# Mutating a minibinder against a bacterial VOC domain-containing protein

The target is a bacterial VOC domain-containing protein.

Target sequence: MTIEAVGATSISVSNLDQAIDFYTRLLGFEEYRERLHIRGPAIEKIFGIPTAEGDVAFVRLGGFDLELFAFEAPDGFKKNPLRFTDTGGFSMSLRSGSFDDEYRRLKREGVSFKSEPVEYEGRIKVAVMCDPDGNCMQLTSWPAEEA

Starting minibinder: GPPPTPAARELDRFARAVYRDLRALVEREVARGLSASDIRRQVFRLRTEASGELQRLARRAGPEARPVLKGYYRRLEEIRAELRARRREERARQ

In silico complex, binder last:
């Protein structure tokens, strides 16, 4: 018996409603199962954290499943302090065939971008954006554009 | 600026109604002596029930949803902070 697949990726967020809005309305993910409120001895044992309690939402885009965890206990969730160069970060790369339109739309909606778009090696446009908690990801063109 | 469109005003009215319902729920259950954890579960249920309509109204409002939703998330955080303080008090008594 072996590990068969990656089932989903999980990230912690500070406000579940805000995170759901970001990933669904703004980025086009869709919720694919009922949300959960998690608490109790089993949850504390699973995470190895006493008092662990929170809400979970389940969103997906194109075959990529993302679990959004908003813990209410224990206290102390902060915005993600990691720069892309810091160890321990985890980031996804999102593709769009309408990159310029999506960049303008997301910027108008107030999404935080690290820079204006950059054309890398004359082929791919890239802009790094972050969710409301500072979890950053790359918006990239698809298909690759010629210079 | 102001909620300048009918869609943004409708979103704002709905969001404020949800907050009012959440506030009433928390106040009632605190008065009944429920734990912060039990109250959180009820808050979760009510927030989840309201989520579909909130998302629909936000889509109709487009970019004008942004300032309205920001206010709503701030009000939710007030409730969350209140329940965190209550939990700290409960733990201090153990």
């Amino acid at each position: 018996m072996t590990i068969e697949a990656v089932g989903a990726t999980s990230i912690s967020v500070s406000n579940l409603d805000q995170a759901i809005d970001f990933y669904t309305r703004l980025l086009g993910f869709e919720e694919y199962r009922e949300r959960l409120h998690i608490r109790g001895p089993a949850i504390e044992k699973i995470f190895g954290i006493p008092t662990a309690e929170g809400d979970v939402a389940f969103v997906r885009l194109g075959g990529f499943d993302l679990e959004l965890f908003a813990f209410e206990a224990p206290d102390g969730f902060k915005k993600n302090p990691l720069r892309f160069t810091d160890t321990g970060g985890f980031s996804m790369s999102l593709r769009s065939g309408s990159f310029d339109d999506e960049y303008r739309r997301l910027k108008r909606e107030g999404v935080s971008f690290k820079s204006e778009p950059v054309e890398y090696e004359g082929r791919i446009k890239v802009a790094v954006m972050c969710d409301p908690d500072g979890n950053c990801m790359q918006l990239t063109s698809w298909p690759a554009e010629e210079a | 600026g102001p909620p300048p469109t009918p869609a943004a005003r409708e979103l704002d009215r709905f969001a404020r109604a949800v907050y009012r319902d959440l506030r009433a729920l928390v106040e009632r259950e605190v008065a009944r002596g429920l734990s912060a954890s039990d109250i959180r579960r009820q808050v979760f249920r009510l927030r989840t029930e309201a989520s579909g309509e909130l998302q629909r109204l936000a889509r109709r409002a487009g970019p004008e949803a942004r300032p309205v939703l920001k206010g709503y998330y701030r009000r939710l955080e007030e409730i969350r902070a209140e329940l965190r303080a209550r939990r700290r008090e409960e733990r201090a008594r153990q």

All structures and binding effects described here are computed, and only experiments could confirm them.

## Round 1: E77Q

Predicted binding is greatly reduced by E77Q. E77, on the binder's third helix, has no lasting contact with the target, yet with glutamine there the complex cannot be modelled reliably. The contacts do not explain why removing this charge costs so much. The starting design remains the running best.

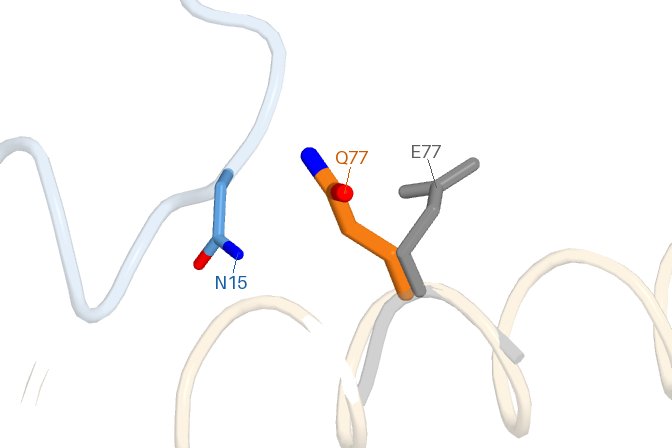
E77Q near target N15, with the old side chain in gray, the new one in orange and target residues in blue. The close-ups each come from a single predicted structure, whose polar contacts are dashed; only those that persist from model to model count as bonds in the text.

## Round 2: Y73W

With Y73W, the modelled interaction gets stronger. The tyrosine, on binder helix 3, lies against D17 and Q18 of a target helix. Tryptophan keeps both and reaches D21, so its larger ring probably covers more of that helix. Elsewhere, binder R66 gains a hydrogen bond to the backbone of target E109, while binder P63 leaves that residue. Y73W enters the running best.

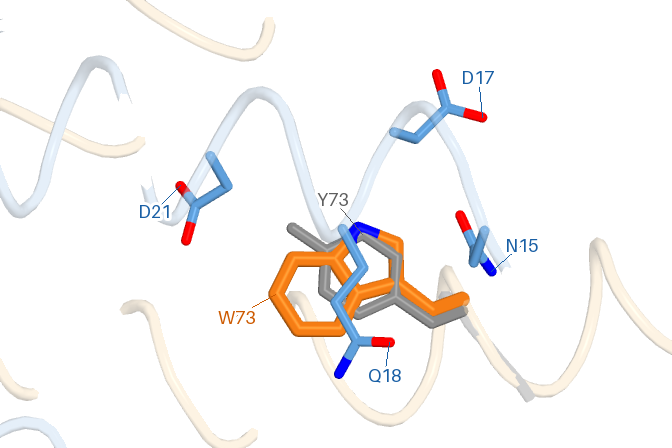
Y73W beside target N15, D17, Q18 and D21.

## Round 3: R59L + R84K

R59L + R84K is strongly disfavored by the calculation. On binder helix 2, leucine touches target R25 as R59 did, and on helix 3, lysine preserves the salt bridge from R84 to target D75. The losses lie elsewhere: binder S37 gives up its hydrogen bonds to target R39 and E53, while binder R40 picks up target H37, D55 and a salt bridge to E72. That rearrangement may be the cost, but it cannot be assigned to either mutation. Neither is kept.

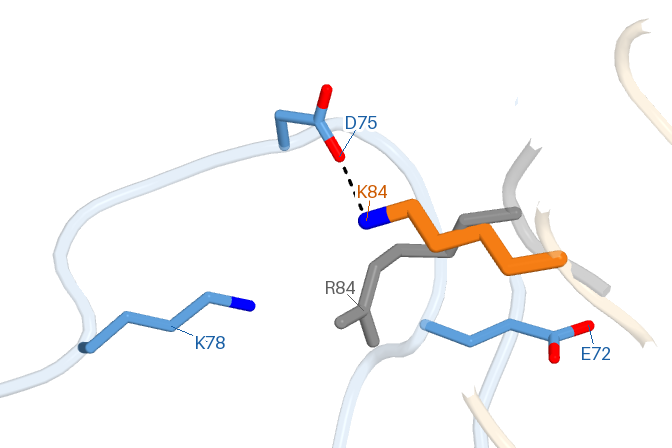
R84K with target E72, D75 and K78.

## Round 4: F44Y

The F44Y variant is predicted to bind far more weakly. F44, on binder helix 2, rests on target R35, L36, H37 and D55, a patch made mostly of strand residues. The tyrosine variant has no dependable placement on the target. One possible reason is that this snug site has no room or suitable partner for the added hydroxyl. F44 stays.

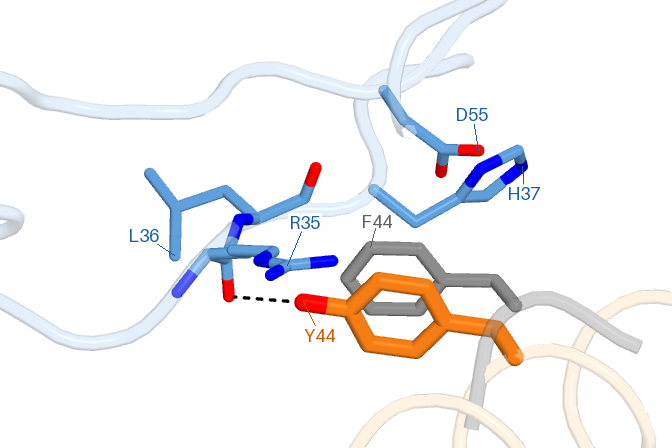
F44Y against target R35, L36, H37 and D55.

## Round 5: S37A

S37A makes the modelled interaction much weaker. The serine, on binder helix 2, hydrogen-bonds to target R39 and E53, including a backbone bond with R39. Alanine lacks the hydroxyl and holds neither residue. Binder D38 also loses its salt bridge to target R39, and binder R40 swings from target E53 and E72 toward H37 and D55. The serine therefore appears to anchor this end of the helix, and it is retained.

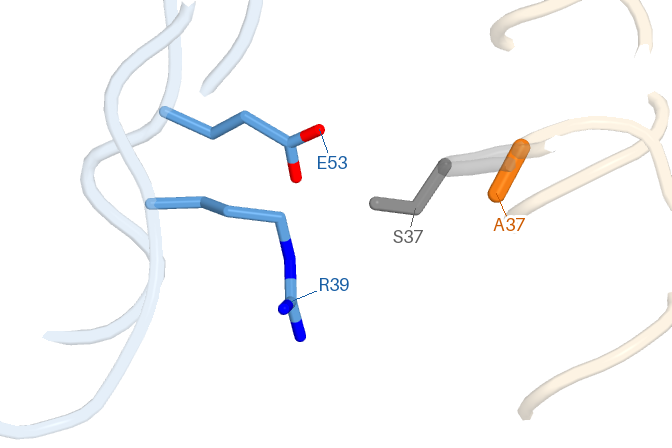
S37A next to target R39 and E53.

## Round 6: R41Q + R47Y

Predicted binding falls sharply with R41Q + R47Y, both on binder helix 2. R41 touches target H37 and sits near the like charge of target R39, while R47 forms salt bridges with target D17 and D55. The variant yields no trustworthy complex. Glutamine could ease the repulsion, but tyrosine cannot replace the charge between those aspartates. That loss is a plausible cause, although the pair does not isolate it. Both arginines stay.

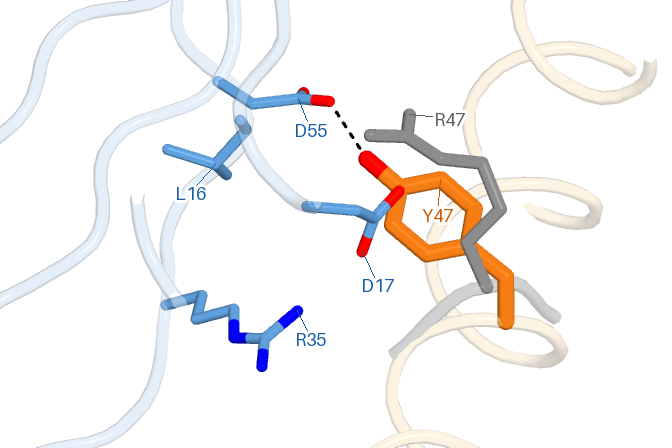
R47Y among target L16, D17, R35 and D55.

## Round 7: L76K

The calculation heavily disfavors L76K. L76, on binder helix 3, touches target D17, so lysine might seem to offer a salt bridge. Instead, the binder's position on the target becomes uncertain. Leucine may supply nonpolar packing that a charged side chain disrupts, possibly by crowding binder R47, which already pairs with that aspartate. The running best keeps L76.

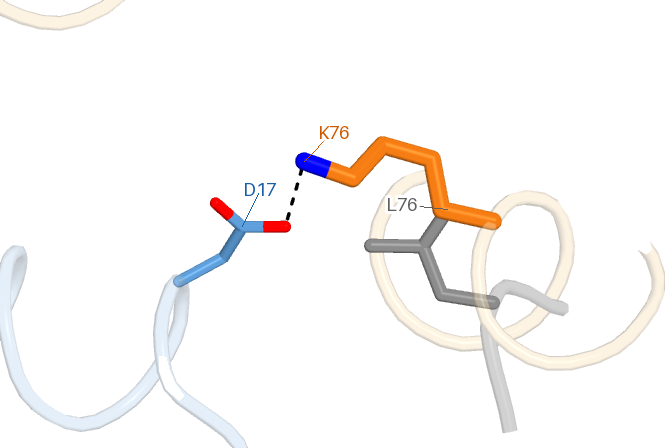
L76K beside target D17.

## Round 8: R47K

R47K greatly reduces predicted binding. Binder R47 links target D17 and D55, whereas lysine keeps D17, loses D55 and lies near the positive charge of target R35. Binder R80 also pairs with target D17, and binder S37 loses its hydrogen bonds to target R39 and E53. Charge alone seems insufficient here: arginine's longer, forked end can probably span the aspartates in a way that lysine's amine cannot. The mutation is dropped.

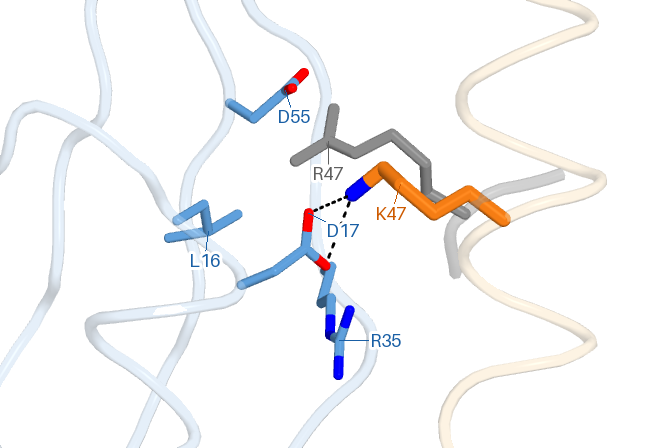
R47K with target L16, D17, R35 and D55.

## Round 9: R47K + W73M

Combining R47K + W73M gives a design predicted to bind much more weakly. Binder R47 held target D17 and D55, and binder W73 covered target D17, Q18 and D21. With both replaced, no reliable bound arrangement emerges. R47K is already costly alone, so the round shows only that a flexible methionine does not rescue it. The running best is unaltered.

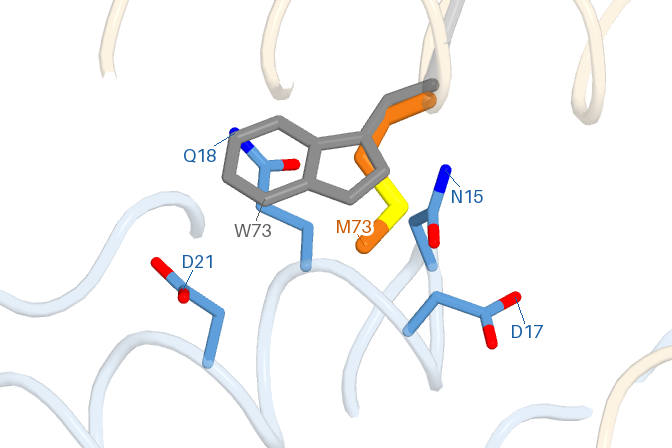
W73M laid onto the earlier design's pose, near target N15, D17, Q18 and D21.

## Round 10: Q55R + W73Y

The modelled interaction weakens greatly with Q55R + W73Y. Q55, on binder helix 2, hydrogen-bonds to target T24, and binder W73 lies along target D17, Q18 and D21. The variant's contacts cannot be read because its docking is too uncertain. Returning to tyrosine presumably surrenders the gain of round 2, and the longer, charged arginine may add a penalty of its own. Neither mutation is carried forward.

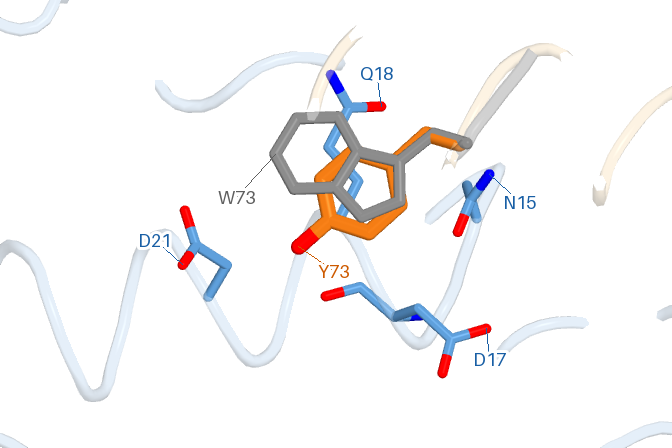
W73Y laid onto the earlier design's pose, with target N15, D17, Q18 and D21.

## Round 11: F44W + R66H

F44W + R66H lowers predicted binding by a wide margin. Tryptophan meets the same target residues as F44: R35, L36, H37 and D55. On binder helix 3, R66 lay against target E109 and G110 and bonded to the E109 backbone, but histidine only grazes E109. Binder R40 also comes to touch target H37. The lost hydrogen bond or an oversized ring at binder position 44 could be responsible. Both mutations are discarded.

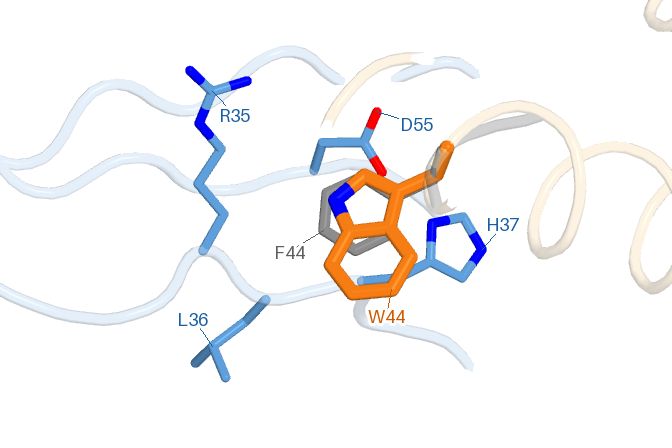
F44W against target R35, L36, H37 and D55.

## Round 12: R40Q + R80K

Predicted binding is improved by R40Q + R80K. On binder helix 2, glutamine gives up the salt bridge from R40 to target E53 but still lies against target E72. On helix 3, lysine keeps the salt bridge from R80 to target E72 and loses a hydrogen bond to the backbone of target S14. Binder E77 now hydrogen-bonds to target N15, and binder R87 touches target A73.

Less bulk and positive charge around target E72 may let the neighboring side chains settle, though the contributions cannot be separated. Both mutations join the running best.

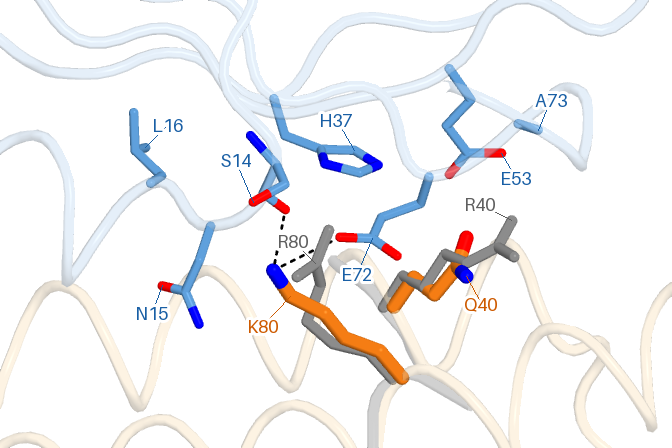
R40Q + R80K with target S14, N15, H37, E53, E72 and A73.

## Round 13: R41N + F44V

The R41N + F44V variant is predicted to bind far more weakly. Asparagine at binder position 41 keeps target H37 but no longer reaches R39. Valine at 44 keeps target R35, L36 and D55 but loses H37. Binder S37 sheds a hydrogen bond to target R39, binder K80 loses its salt bridge to target E72, and binder R47 nears the like charge of target R35. The smaller side chains may underfill the site and let the helix shift. Neither is adopted.

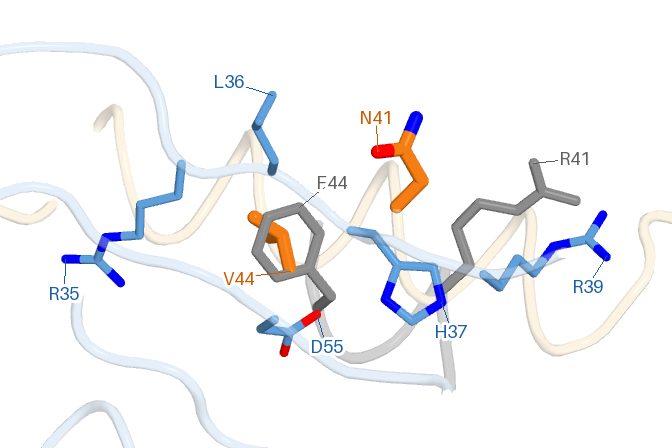
R41N + F44V beside target R35, L36, H37, R39 and D55.

## Round 14: Q55Y + A58K

Q55Y + A58K, both on binder helix 2, is strongly disfavored by the calculation. In the running best, Q55 now hydrogen-bonds to target E31, and A58 just brushes target R25. The variant has no credible bound position. Tyrosine may be too bulky to replace glutamine, or lysine may be repelled by target R25. Q55 and A58 remain.

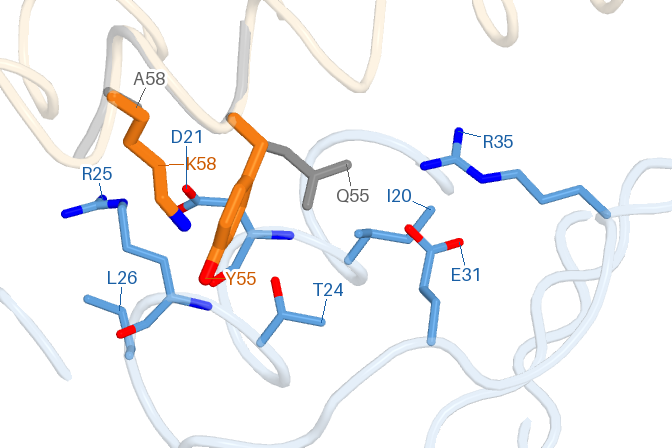
Q55Y + A58K laid onto the earlier design's pose, near target D21, T24, R25, E31 and R35.

## Round 15: E82A

Predicted binding is essentially unchanged by E82A. Neither glutamate nor alanine at this position on binder helix 3 engages the target, and the only addition is a touch between binder Q40 and target H37. The side chain appears to matter little to the interface. The running best retains E82.

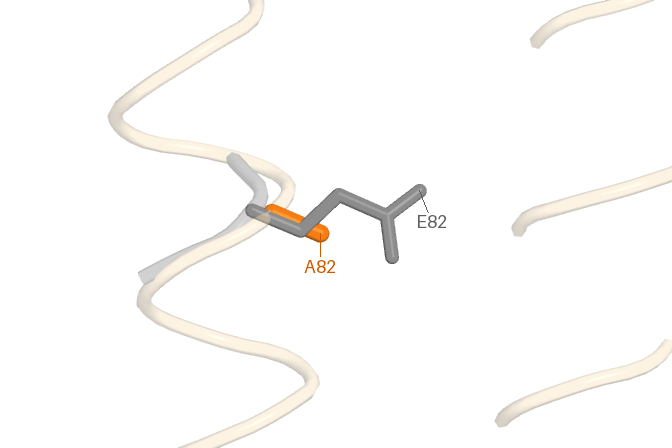
E82A, with no target residue close enough to be drawn.

## Round 16: A8G + R66T

With A8G + R66T, the design is predicted to bind more tightly. Position 8, on binder helix 1, stays clear of the target as either residue. Binder R66 lay against target E109 and G110 and bonded to the E109 backbone, whereas threonine hydrogen-bonds to target R25 and E109. A small hydroxyl side chain can both donate and accept, which may suit these oppositely charged residues. The contacts point to R66T, but an indirect effect of A8G is not excluded. Both are carried forward.

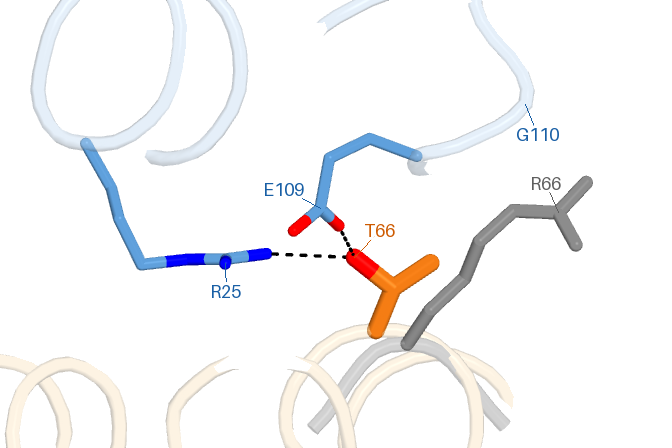
R66T with target R25, E109 and G110.

## Round 17: Q40R + W73Y

The modelled interaction gets much weaker with Q40R + W73Y. Binder Q40 touched target E72, and arginine adds a hydrogen bond to target H37 and a salt bridge to D55. Tyrosine at binder position 73 keeps target D17 and Q18 and gains N15, but loses D21. Binder S37 loses its hydrogen bonds to target R39 and E53, echoing rounds 3 and 5, where R40 also turned toward D55. The new contacts apparently do not repay the lost anchor and smaller ring. Neither reversion is kept.

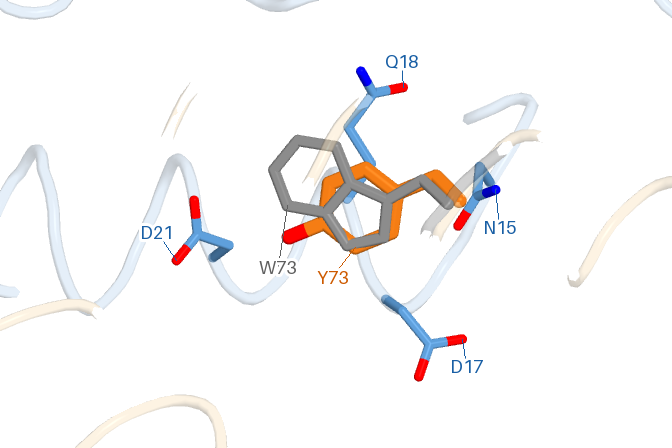
W73Y beside target N15, D17, Q18 and D21.

## The final design

The best design overall comes from round 16 and carries A8G + R40Q + R66T + W73 in place of Y73 + R80K. Its predicted binding is greatly improved over the start, and its interface is modelled with confidence.

Final sequence: GPPPTPAGRELDRFARAVYRDLRALVEREVARGLSASDIQRQVFRLRTEASGELQRLARRAGPEATPVLKGYWRRLEEIKAELRARRREERARQ

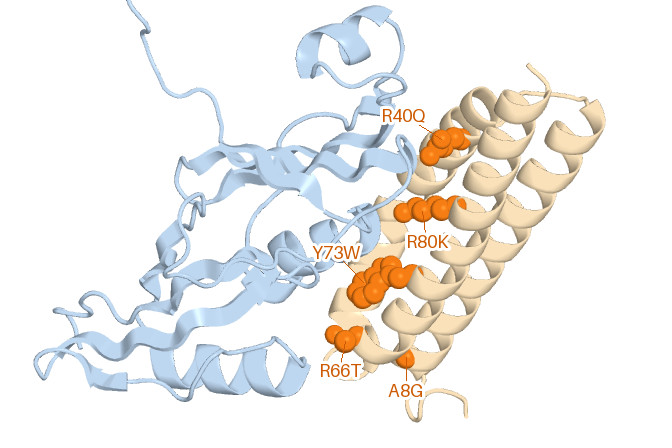
The final complex, with the target in pale blue, the binder in pale orange and side chains that differ from the start as orange spheres.

## What the predictions favor on this target

Binder helices 2 and 3 carry the interface. On helix 2, the predictions favor serine at 37 to hydrogen-bond with target R39 and E53, supported by the salt bridge from binder D38 to target R39. They favor phenylalanine at 44 over target R35, L36, H37 and D55, and arginine at 47 between target D17 and D55. Alanine at 37, tyrosine at 44 and lysine at 47 each carry a large predicted penalty alone.

On helix 3, they favor tryptophan at 73 along target D17, Q18 and D21, leucine rather than lysine at 76, and glutamate rather than glutamine at 77, which ends up bonded to target N15. With less certainty, because the mutations came in pairs, they favor threonine at 66 between target R25 and E109, and glutamine at 40 with lysine at 80 around target E72. Binder R84, R87 and R88 complete the modelled interface with salt bridges to target E72, E53 and D75, respectively.

The calculations argue against disturbing the binder's S37 anchor, which weakens or disappears in several disfavored variants, even those mutated elsewhere. They also argue against adding positive charge merely because the target offers a nearby acid, and against assuming that a conservative substitution is harmless.